Client: The target is a DUF7302 family protein from Alcaligenaceae.

Target sequence: MQIKTLWGFEDDSRKLGTDESRVRAGVTFTDVDPKYGHELISKGLAEEVKEAPKAAPKTTKPAAPTETK

Starting antibody Fv: VH: QVQLKESGPGLVAPSQSLSITCTVSGFSLKYAIISWIRQPPGKGLEWLGVIEITGDAYYNSAFLSRLSISKDNSKSQVFLKMNSLQTDDTAIYYCVRLDKLKLDVWGAGTTVTVSS VL: DVLMTQTPLSLPVSLGDQASISCRSSQSLLTSSGDNRLEWYLQKPGQSPQLLIYKASNRFSGVPDRFSGSGSGTDFTLKINRVEAEDLGLYYCFQILDYLGTFGGGTKLEIK

Computed backbone of the complex, before any changes:
């Protein structure tokens, strides 16, 4: 499954396939194990990315968080 | 059982800095997301910012230059610091838990009055 | 920034009336997961705010079924069926789509 992270967290299990345990907010991961992906969603740490039928798509890129200190 | 308690200075002079401590109990701050919200007298709720699990903070753009949020997981405390106070910074200040994308538990709030 | 516009600012009612509060966002709150990320809060006089509705239409635990939320995308409505005295206070819609939260301006539900 495909997910987008909503918050930063420590992925100590390394199940997202990154070199580091720290996961940043606003990052899209593909080919995520559905069991793990749904666990993160249930905790409010991620959302599922689905292709949904909508009005004609606009060419906009979701902005990364810009108000970090 | 789950509680957040704000402790602030009460009265502060203009141009001074505000420091508020939020002490949490009944849950682990290490795995929590905490938001700060204020309410000026007779006005609506104003979202100030949030500190996430990793300790990174995100701020309302109107406050970005003078607002700082930090935490100490070992003390179960979240800190709000706001510089250059003016009289329109008079408000009730709340710390609030964001759990599963919901503002589910609110502190009782602490009143801060900015006056000479 | 996501702007949240609430109407009306003041809603005078008689007890037992139906009340309806509107919230509009400057951007769609419908996520790629199919959820509308819109919440409703009530602040009773002298109290901290409390959650009523999350994901636009789900009642939070302990919230009476006379409260219902509806809407999708940019347009949302909170309805109160048969207003009771304990329902009086300030109502807010809220979003936190991308770490940066925004409240609506508020609606005061009060007796005529």
């Amino acid at each position: 499954m495909q997910i987008k992270t909503l918050w930063g967290f420590e992925d100590d299990s390394r199940k997202l396939g990154t070199d580091e345990s720290r996961v940043r907010a606003g990052v899209t991961f593909t080919d995520v194990d559905p069991k793990y992906g749904h666990e993160l969603i249930s905790k409010g740490l991620a959302e599922e990315v689905k292709e949904a039928p909508k009005a004609a798509p606009k060419t906009t890129k979701p902005a990364a968080p810009t108000e970090t200190k | 059982q789950v509680q957040l308690k704000e402790s602030g200075p009460g009265l502060v002079a203009p141009s001074q800095s505000l420091s508020i401590t939020c002490t949490v109990s009944g849950f682990s701050l290490k795995y929590a997301i905490i938001s700060w919200i204020r309410q000026p007298p007779g006005k609506g709720l104003e979202w100030l910012g949030v500190i996430e699990i990793t300790g990174d903070a995100y701020y309302n753009s109107a406050f970005l230059s003078r607002l700082s949020i930090s935490k100490d997981n070992s003390k179960s405390q979240v800190f709000l610091k706001m510089n250059s106070l003016q009289t329109d910074d008079t408000a009730i200040y709340y710390c609030v838990r964001l759990d599963k994308l919901k503002l589910d538990v609110w502190g009782a709030g602490t009143t801060v009055t900015v006056s000479s | 920034d996501v702007l949240m516009t609430q109407t009306p600012l003041s809603l005078p009612v008689s007890l037992g009336d139906q009340a309806s509060i509107s919230c509009r966002s400057s951007q769609s709150l419908l996520t790629s997961s199919g959820d509308n990320r819109l919440e409703w809060y009530l602040q009773k006089p002298g109290q901290s705010p409390q959650l009523l509705i999350y994901k636009a239409s789900n009642r939070f635990s302990g919230v009476p079924d006379r409260f219902s939320g509806s809407g999708s995308g940019t347009d949302f409505t909170l309805k109160i069926n048969r207003v009771e005295a304990e329902d009086l206070g300030l109502y807010y819609c809220f979003q936190i789509l991308d770490y940066l939260g925004t409240f609506g301006g508020g609606t005061k539900l009060e007796i005529k």

Consultant: The structures and binding effects discussed here all come from prediction, not measurement.

Client: With each chain numbered sequentially, the first trial pairs heavy I33L in CDR-H1 with light D98R in CDR-L3. What do the old residues touch, and what happens?

Consultant: The starting design, our reference, has no reliable placement on the target, so neither has known contacts. The predicted effect is neutral. Reshaping one hydrophobic side chain and reversing a charge leaves the placement uncertain.

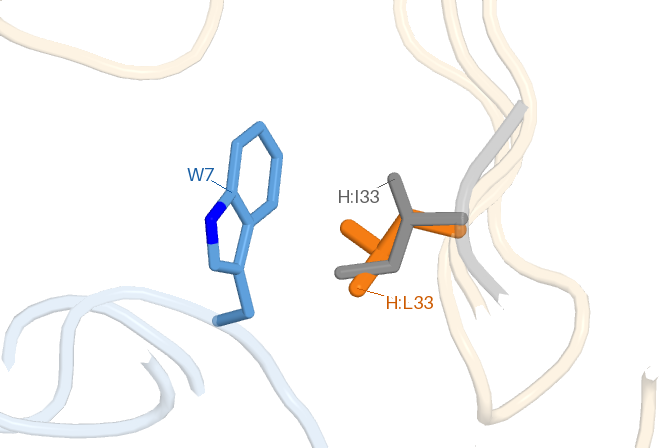
Heavy I33L is shown with target W7, with the old side chain in gray, the new one in orange and the target in blue. In every panel, a dashed line is a polar contact in that particular model; the description keeps to bonds found in a majority of the models.

Client: What about light D35E, in CDR-L1?

Consultant: D35 has no assignable partner. The mutation is predicted to be harmless but no help. Glutamate carries the same charge one carbon farther out, and no clear pose emerges.

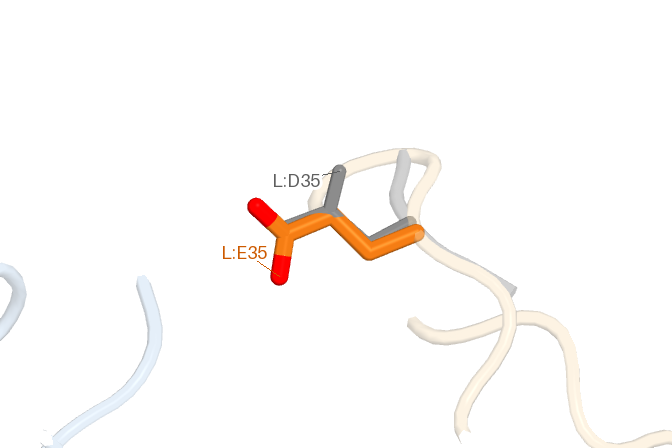
Light D35E is shown, with no target residue near enough to draw.

Client: And heavy Y58F, in CDR-H2?

Consultant: The tyrosine's contacts are unknown. Predicted binding is about the same. The ring loses its hydroxyl, but without a dependable pose its role remains open.

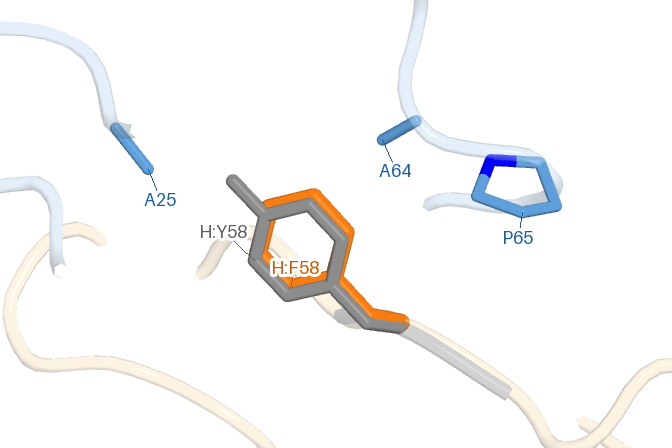
Heavy Y58F is shown with target A25, A64 and P65, with the old binder laid onto the new pose.

Client: How does light L30E fare, in CDR-L1?

Consultant: What L30 touches is also unclear. The design is about as likely to bind as the reference, by the model. Trading a hydrophobic side chain for an acid does not settle the docking.

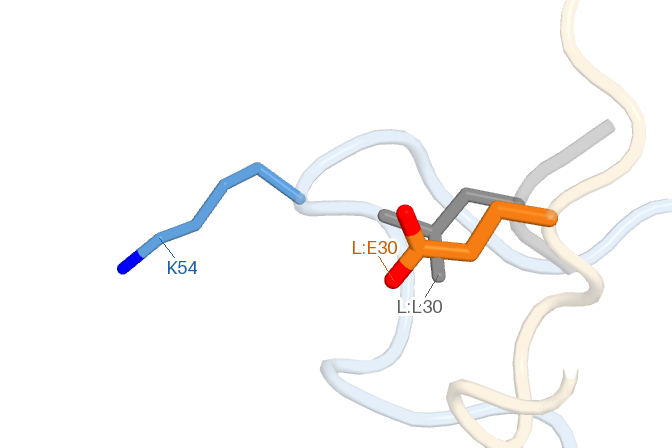
Light L30E is shown with target K54.

Client: Next is light Y99F, in CDR-L3.

Consultant: Y99 has no established contacts at this stage. The calculation shows no preference. Phenylalanine keeps the aromatic bulk, and the pose stays unresolved.

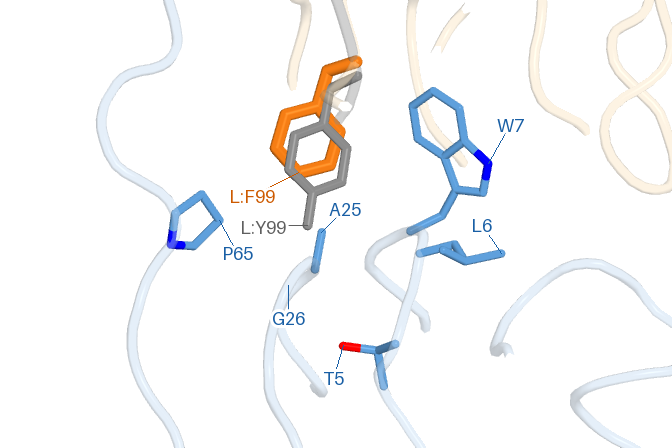
Light Y99F is shown with target L6, W7, A25 and G26 among its neighbors.

Client: What do heavy E52N and I53E do together in CDR-H2?

Consultant: Neither old residue can be placed against the target. The pair is predicted to be harmful. It moves a negative charge along the loop and removes a hydrophobic side chain, but with no trustworthy pose, contacts cannot explain the loss or assign it to either mutation.

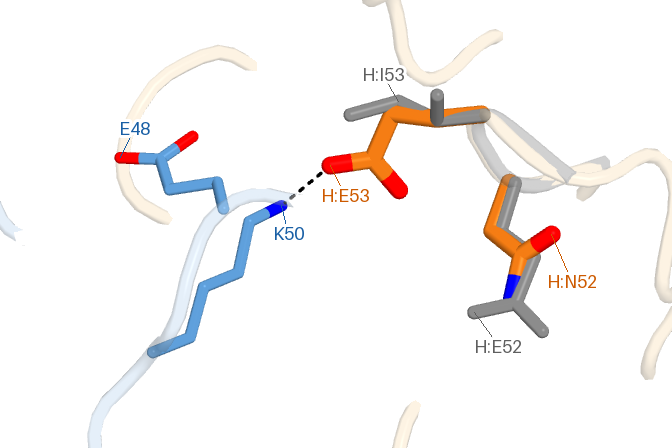
Heavy E52N and I53E are shown with target E48 and K50, with the old binder laid onto the new pose.

Client: And light S32N, in CDR-L1?

Consultant: The serine has no known partner. Predicted binding is essentially unchanged. A somewhat larger polar side chain still leaves the antibody without a definite site.

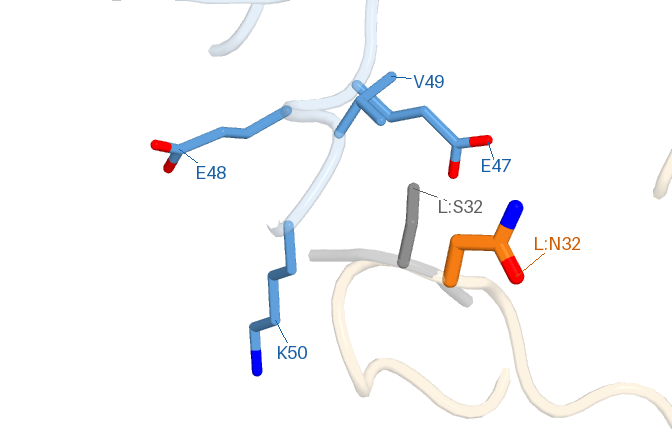
Light S32N is shown with target E47, E48, V49 and K50.

Client: Suppose heavy T54S, in CDR-H2, accompanies light S32G.

Consultant: The contacts of both old residues are undetermined. The calculation disfavors this combination, and the pose remains uncertain. Both side chains shrink, and glycine adds flexibility, so lost surface or a looser loop could be responsible, though no contacts confirm it.

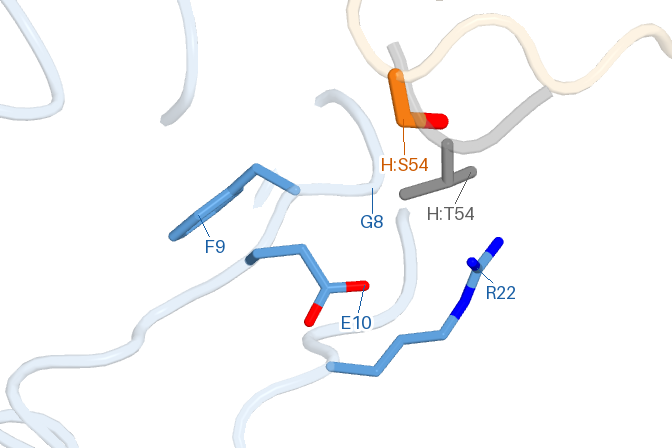
Heavy T54S is shown with target G8, F9, E10 and R22.

Client: What about heavy Y58L with Y59T, both in CDR-H2?

Consultant: Neither tyrosine has a reliable contact. The predicted effect is neutral. Two rings disappear, but a design that docks uncertainly before and after says little about their value.

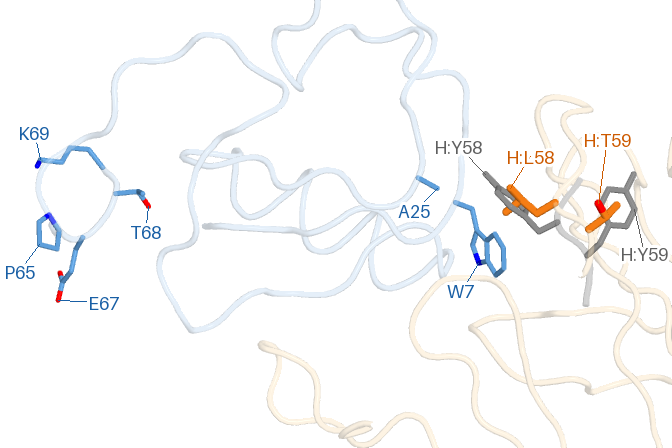
Heavy Y58L and Y59T are shown with target residues including W7, A25 and P65.

Client: Then heavy Y59V with light I96S, in CDR-L3?

Consultant: Again, I cannot name partners for the old residues. The pair is predicted to be harmless, without benefit. Both side chains get smaller, the light one turns polar, and the docking stays ambiguous.

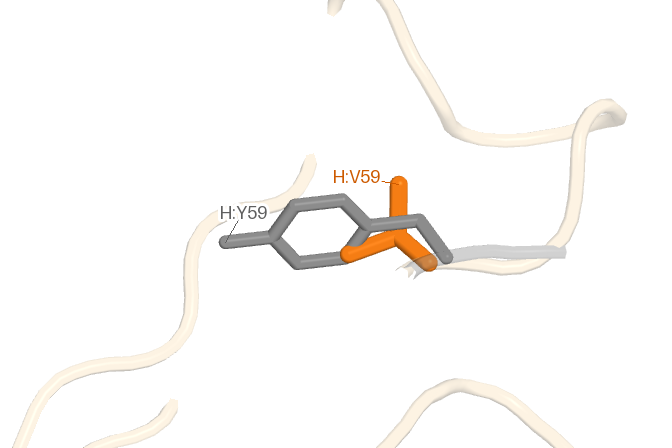
Heavy Y59V is shown with the old binder laid onto the new pose and no target residue near enough to draw.

Client: How about heavy T54I with light S32I?

Consultant: The reference is still the starting design, so T54 and S32 lack defined contacts. Predicted binding is stronger, and this becomes the reference. A credible pose appears, with heavy I54 resting against target loop residues G8, F9, E10, R22 and R24, while light I32 grazes target E47, E48 and K50.

Isoleucine offers nonpolar surface that can lie along the carbon stems of charged side chains. That plausibly explains the gain, and fits the earlier failure of smaller or polar replacements to help. Heavy I54 has the closer contact, but neither mutation is tested alone.

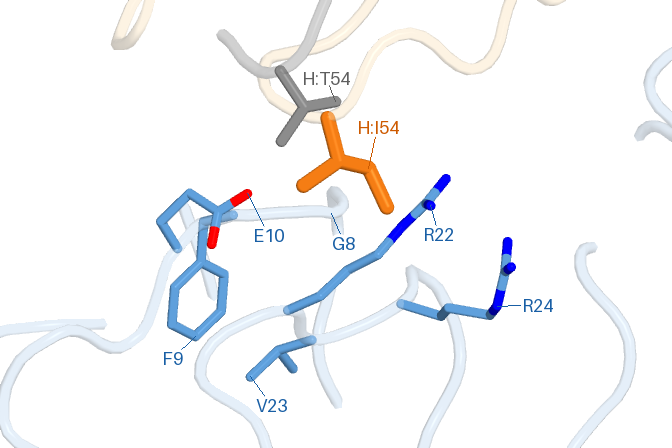
Heavy T54I is shown with target G8, F9, E10, R22, V23 and R24.

Client: On that reference, what do light I96L and Y99Q do in CDR-L3?

Consultant: Light I96 lies against target W7. Light Y99 contacts target W7 and A25 and hydrogen-bonds to the backbone of G26. With both mutations, the design is far more likely to bind, by the model, and becomes the reference.

The pose shifts. Light L96 still meets W7, and light Q99 keeps W7 and A25 but hydrogen-bonds to the backbone of target L6 instead. Heavy I54 also gains a backbone hydrogen bond to target R22. A flexible glutamine and a differently branched leucine may let the antibody settle better around the tryptophan, though their shares cannot be separated.

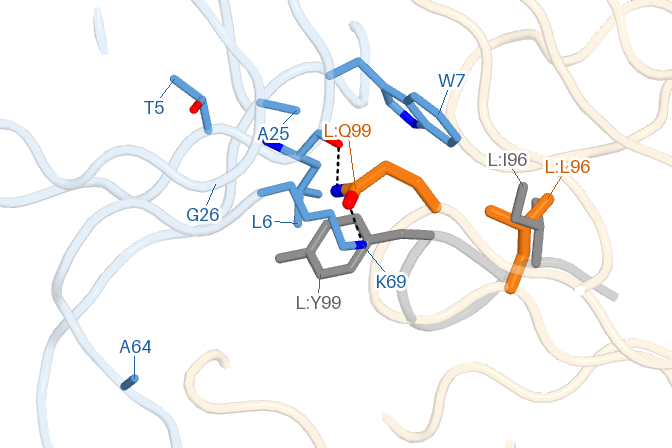
Light I96L and Y99Q are shown with target residues including L6, W7, A25 and G26.

Client: What happens with heavy D99Y, in CDR-H3?

Consultant: Heavy D99 makes no lasting contact with the target. The calculation favors neither version, so the reference stays. The tyrosine finds no consistent partner either, which probably explains why so large a chemical change matters so little.

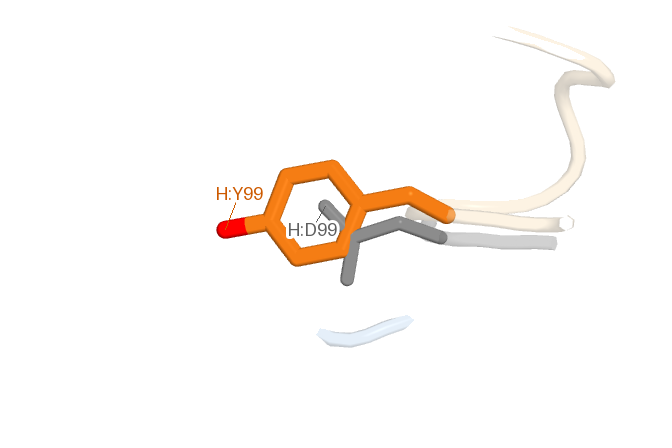
Heavy D99Y is shown, with no target residue near enough to draw.

Client: And heavy E52D, in CDR-H2?

Consultant: Heavy E52 sits against target W7 and hydrogen-bonds to the backbone of G8. The predicted effect is positive, and the mutation joins the reference. Aspartate keeps both interactions and adds packing against G8, while neighboring heavy I53 gains contact with target L45.

The shorter acid probably lets the loop sit closer. Asparagine is similarly short, but its unfavorable trial also changes I53 and uses the starting design, so it cannot tell us whether the charge is essential.

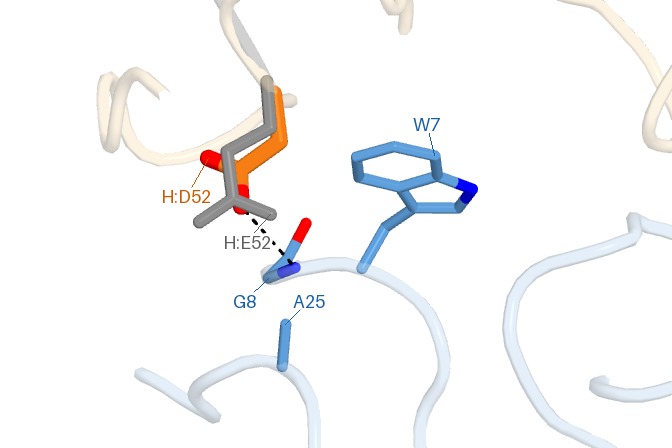
Heavy E52D is shown with target W7, G8 and A25.

Client: What about light L97I with D98N, in CDR-L3?

Consultant: Light L97 has no persistent contact, and light D98 only brushes target K4. Predicted binding holds about level, and neither mutation is kept. I97 stays off the target and N98 is just as marginal, suggesting that the charge contributes little there.

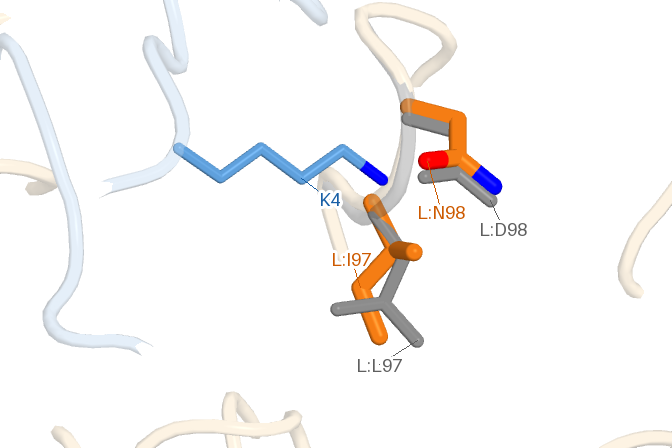
Light L97I and D98N are shown with target K4.

Client: And heavy G55A, in CDR-H2?

Consultant: The glycine does not consistently touch the target. The mutation is predicted to be harmless, but brings no gain and is not kept. Alanine makes no regular contact either, so the loop appears to tolerate a methyl group without using it.

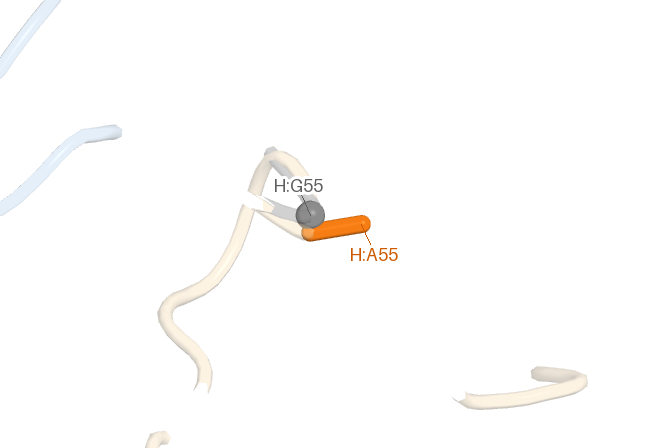
Heavy G55A is shown, with no target residue near enough to draw.

Client: Which design is best overall?

Consultant: The one carrying heavy E52D and T54I with light S32I, I96L and Y99Q. Its predicted binding is far stronger than the start's, and its modelled interface is confident.

Final sequence: VH: QVQLKESGPGLVAPSQSLSITCTVSGFSLKYAIISWIRQPPGKGLEWLGVIDIIGDAYYNSAFLSRLSISKDNSKSQVFLKMNSLQTDDTAIYYCVRLDKLKLDVWGAGTTVTVSS VL: DVLMTQTPLSLPVSLGDQASISCRSSQSLLTISGDNRLEWYLQKPGQSPQLLIYKASNRFSGVPDRFSGSGSGTDFTLKINRVEAEDLGLYYCFQLLDQLGTFGGGTKLEIK

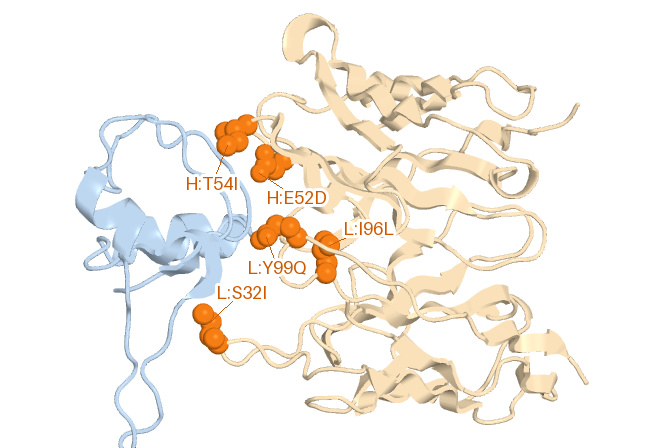
The whole final complex is shown with the target in pale blue, the binder in pale orange and side chains that differ from the start as orange spheres.

Client: So what does this target want from a binder?

Consultant: The predictions favor a largely hydrophobic enclosure for target W7, formed by heavy I33, V50, Y58 and L98 with light L96. Beside it, they favor compact or flexible polar groups that reach the target backbone: aspartate at heavy 52 for G8, and glutamine at light 99 for L6.

Nonpolar side chains extend the modelled interface. Heavy I53 meets target F9 and L45, heavy I54 covers G8 to E10 and both R22 and R24, heavy L101 meets L6 and G44, and light I32 now rests on K4, E47 and V49. Complementary charges complete it: heavy D56 forms salt bridges with target R22 and R24, and light R37 with target E47, which also hydrogen-bonds to light T31. Several of these binder residues are never varied, so their importance is inferred from the structure.

The predictions argue against shrinking heavy 54 and light 32 together, or combining heavy E52N with I53E. They show little reward from the changes tried at heavy 55 and 99 or light 97 and 98, which hardly engage the target. Neutral results from before a pose emerges are no assurance that a position is free to change, since heavy I33 and Y58 and light positions 96 and 99 all end up against W7.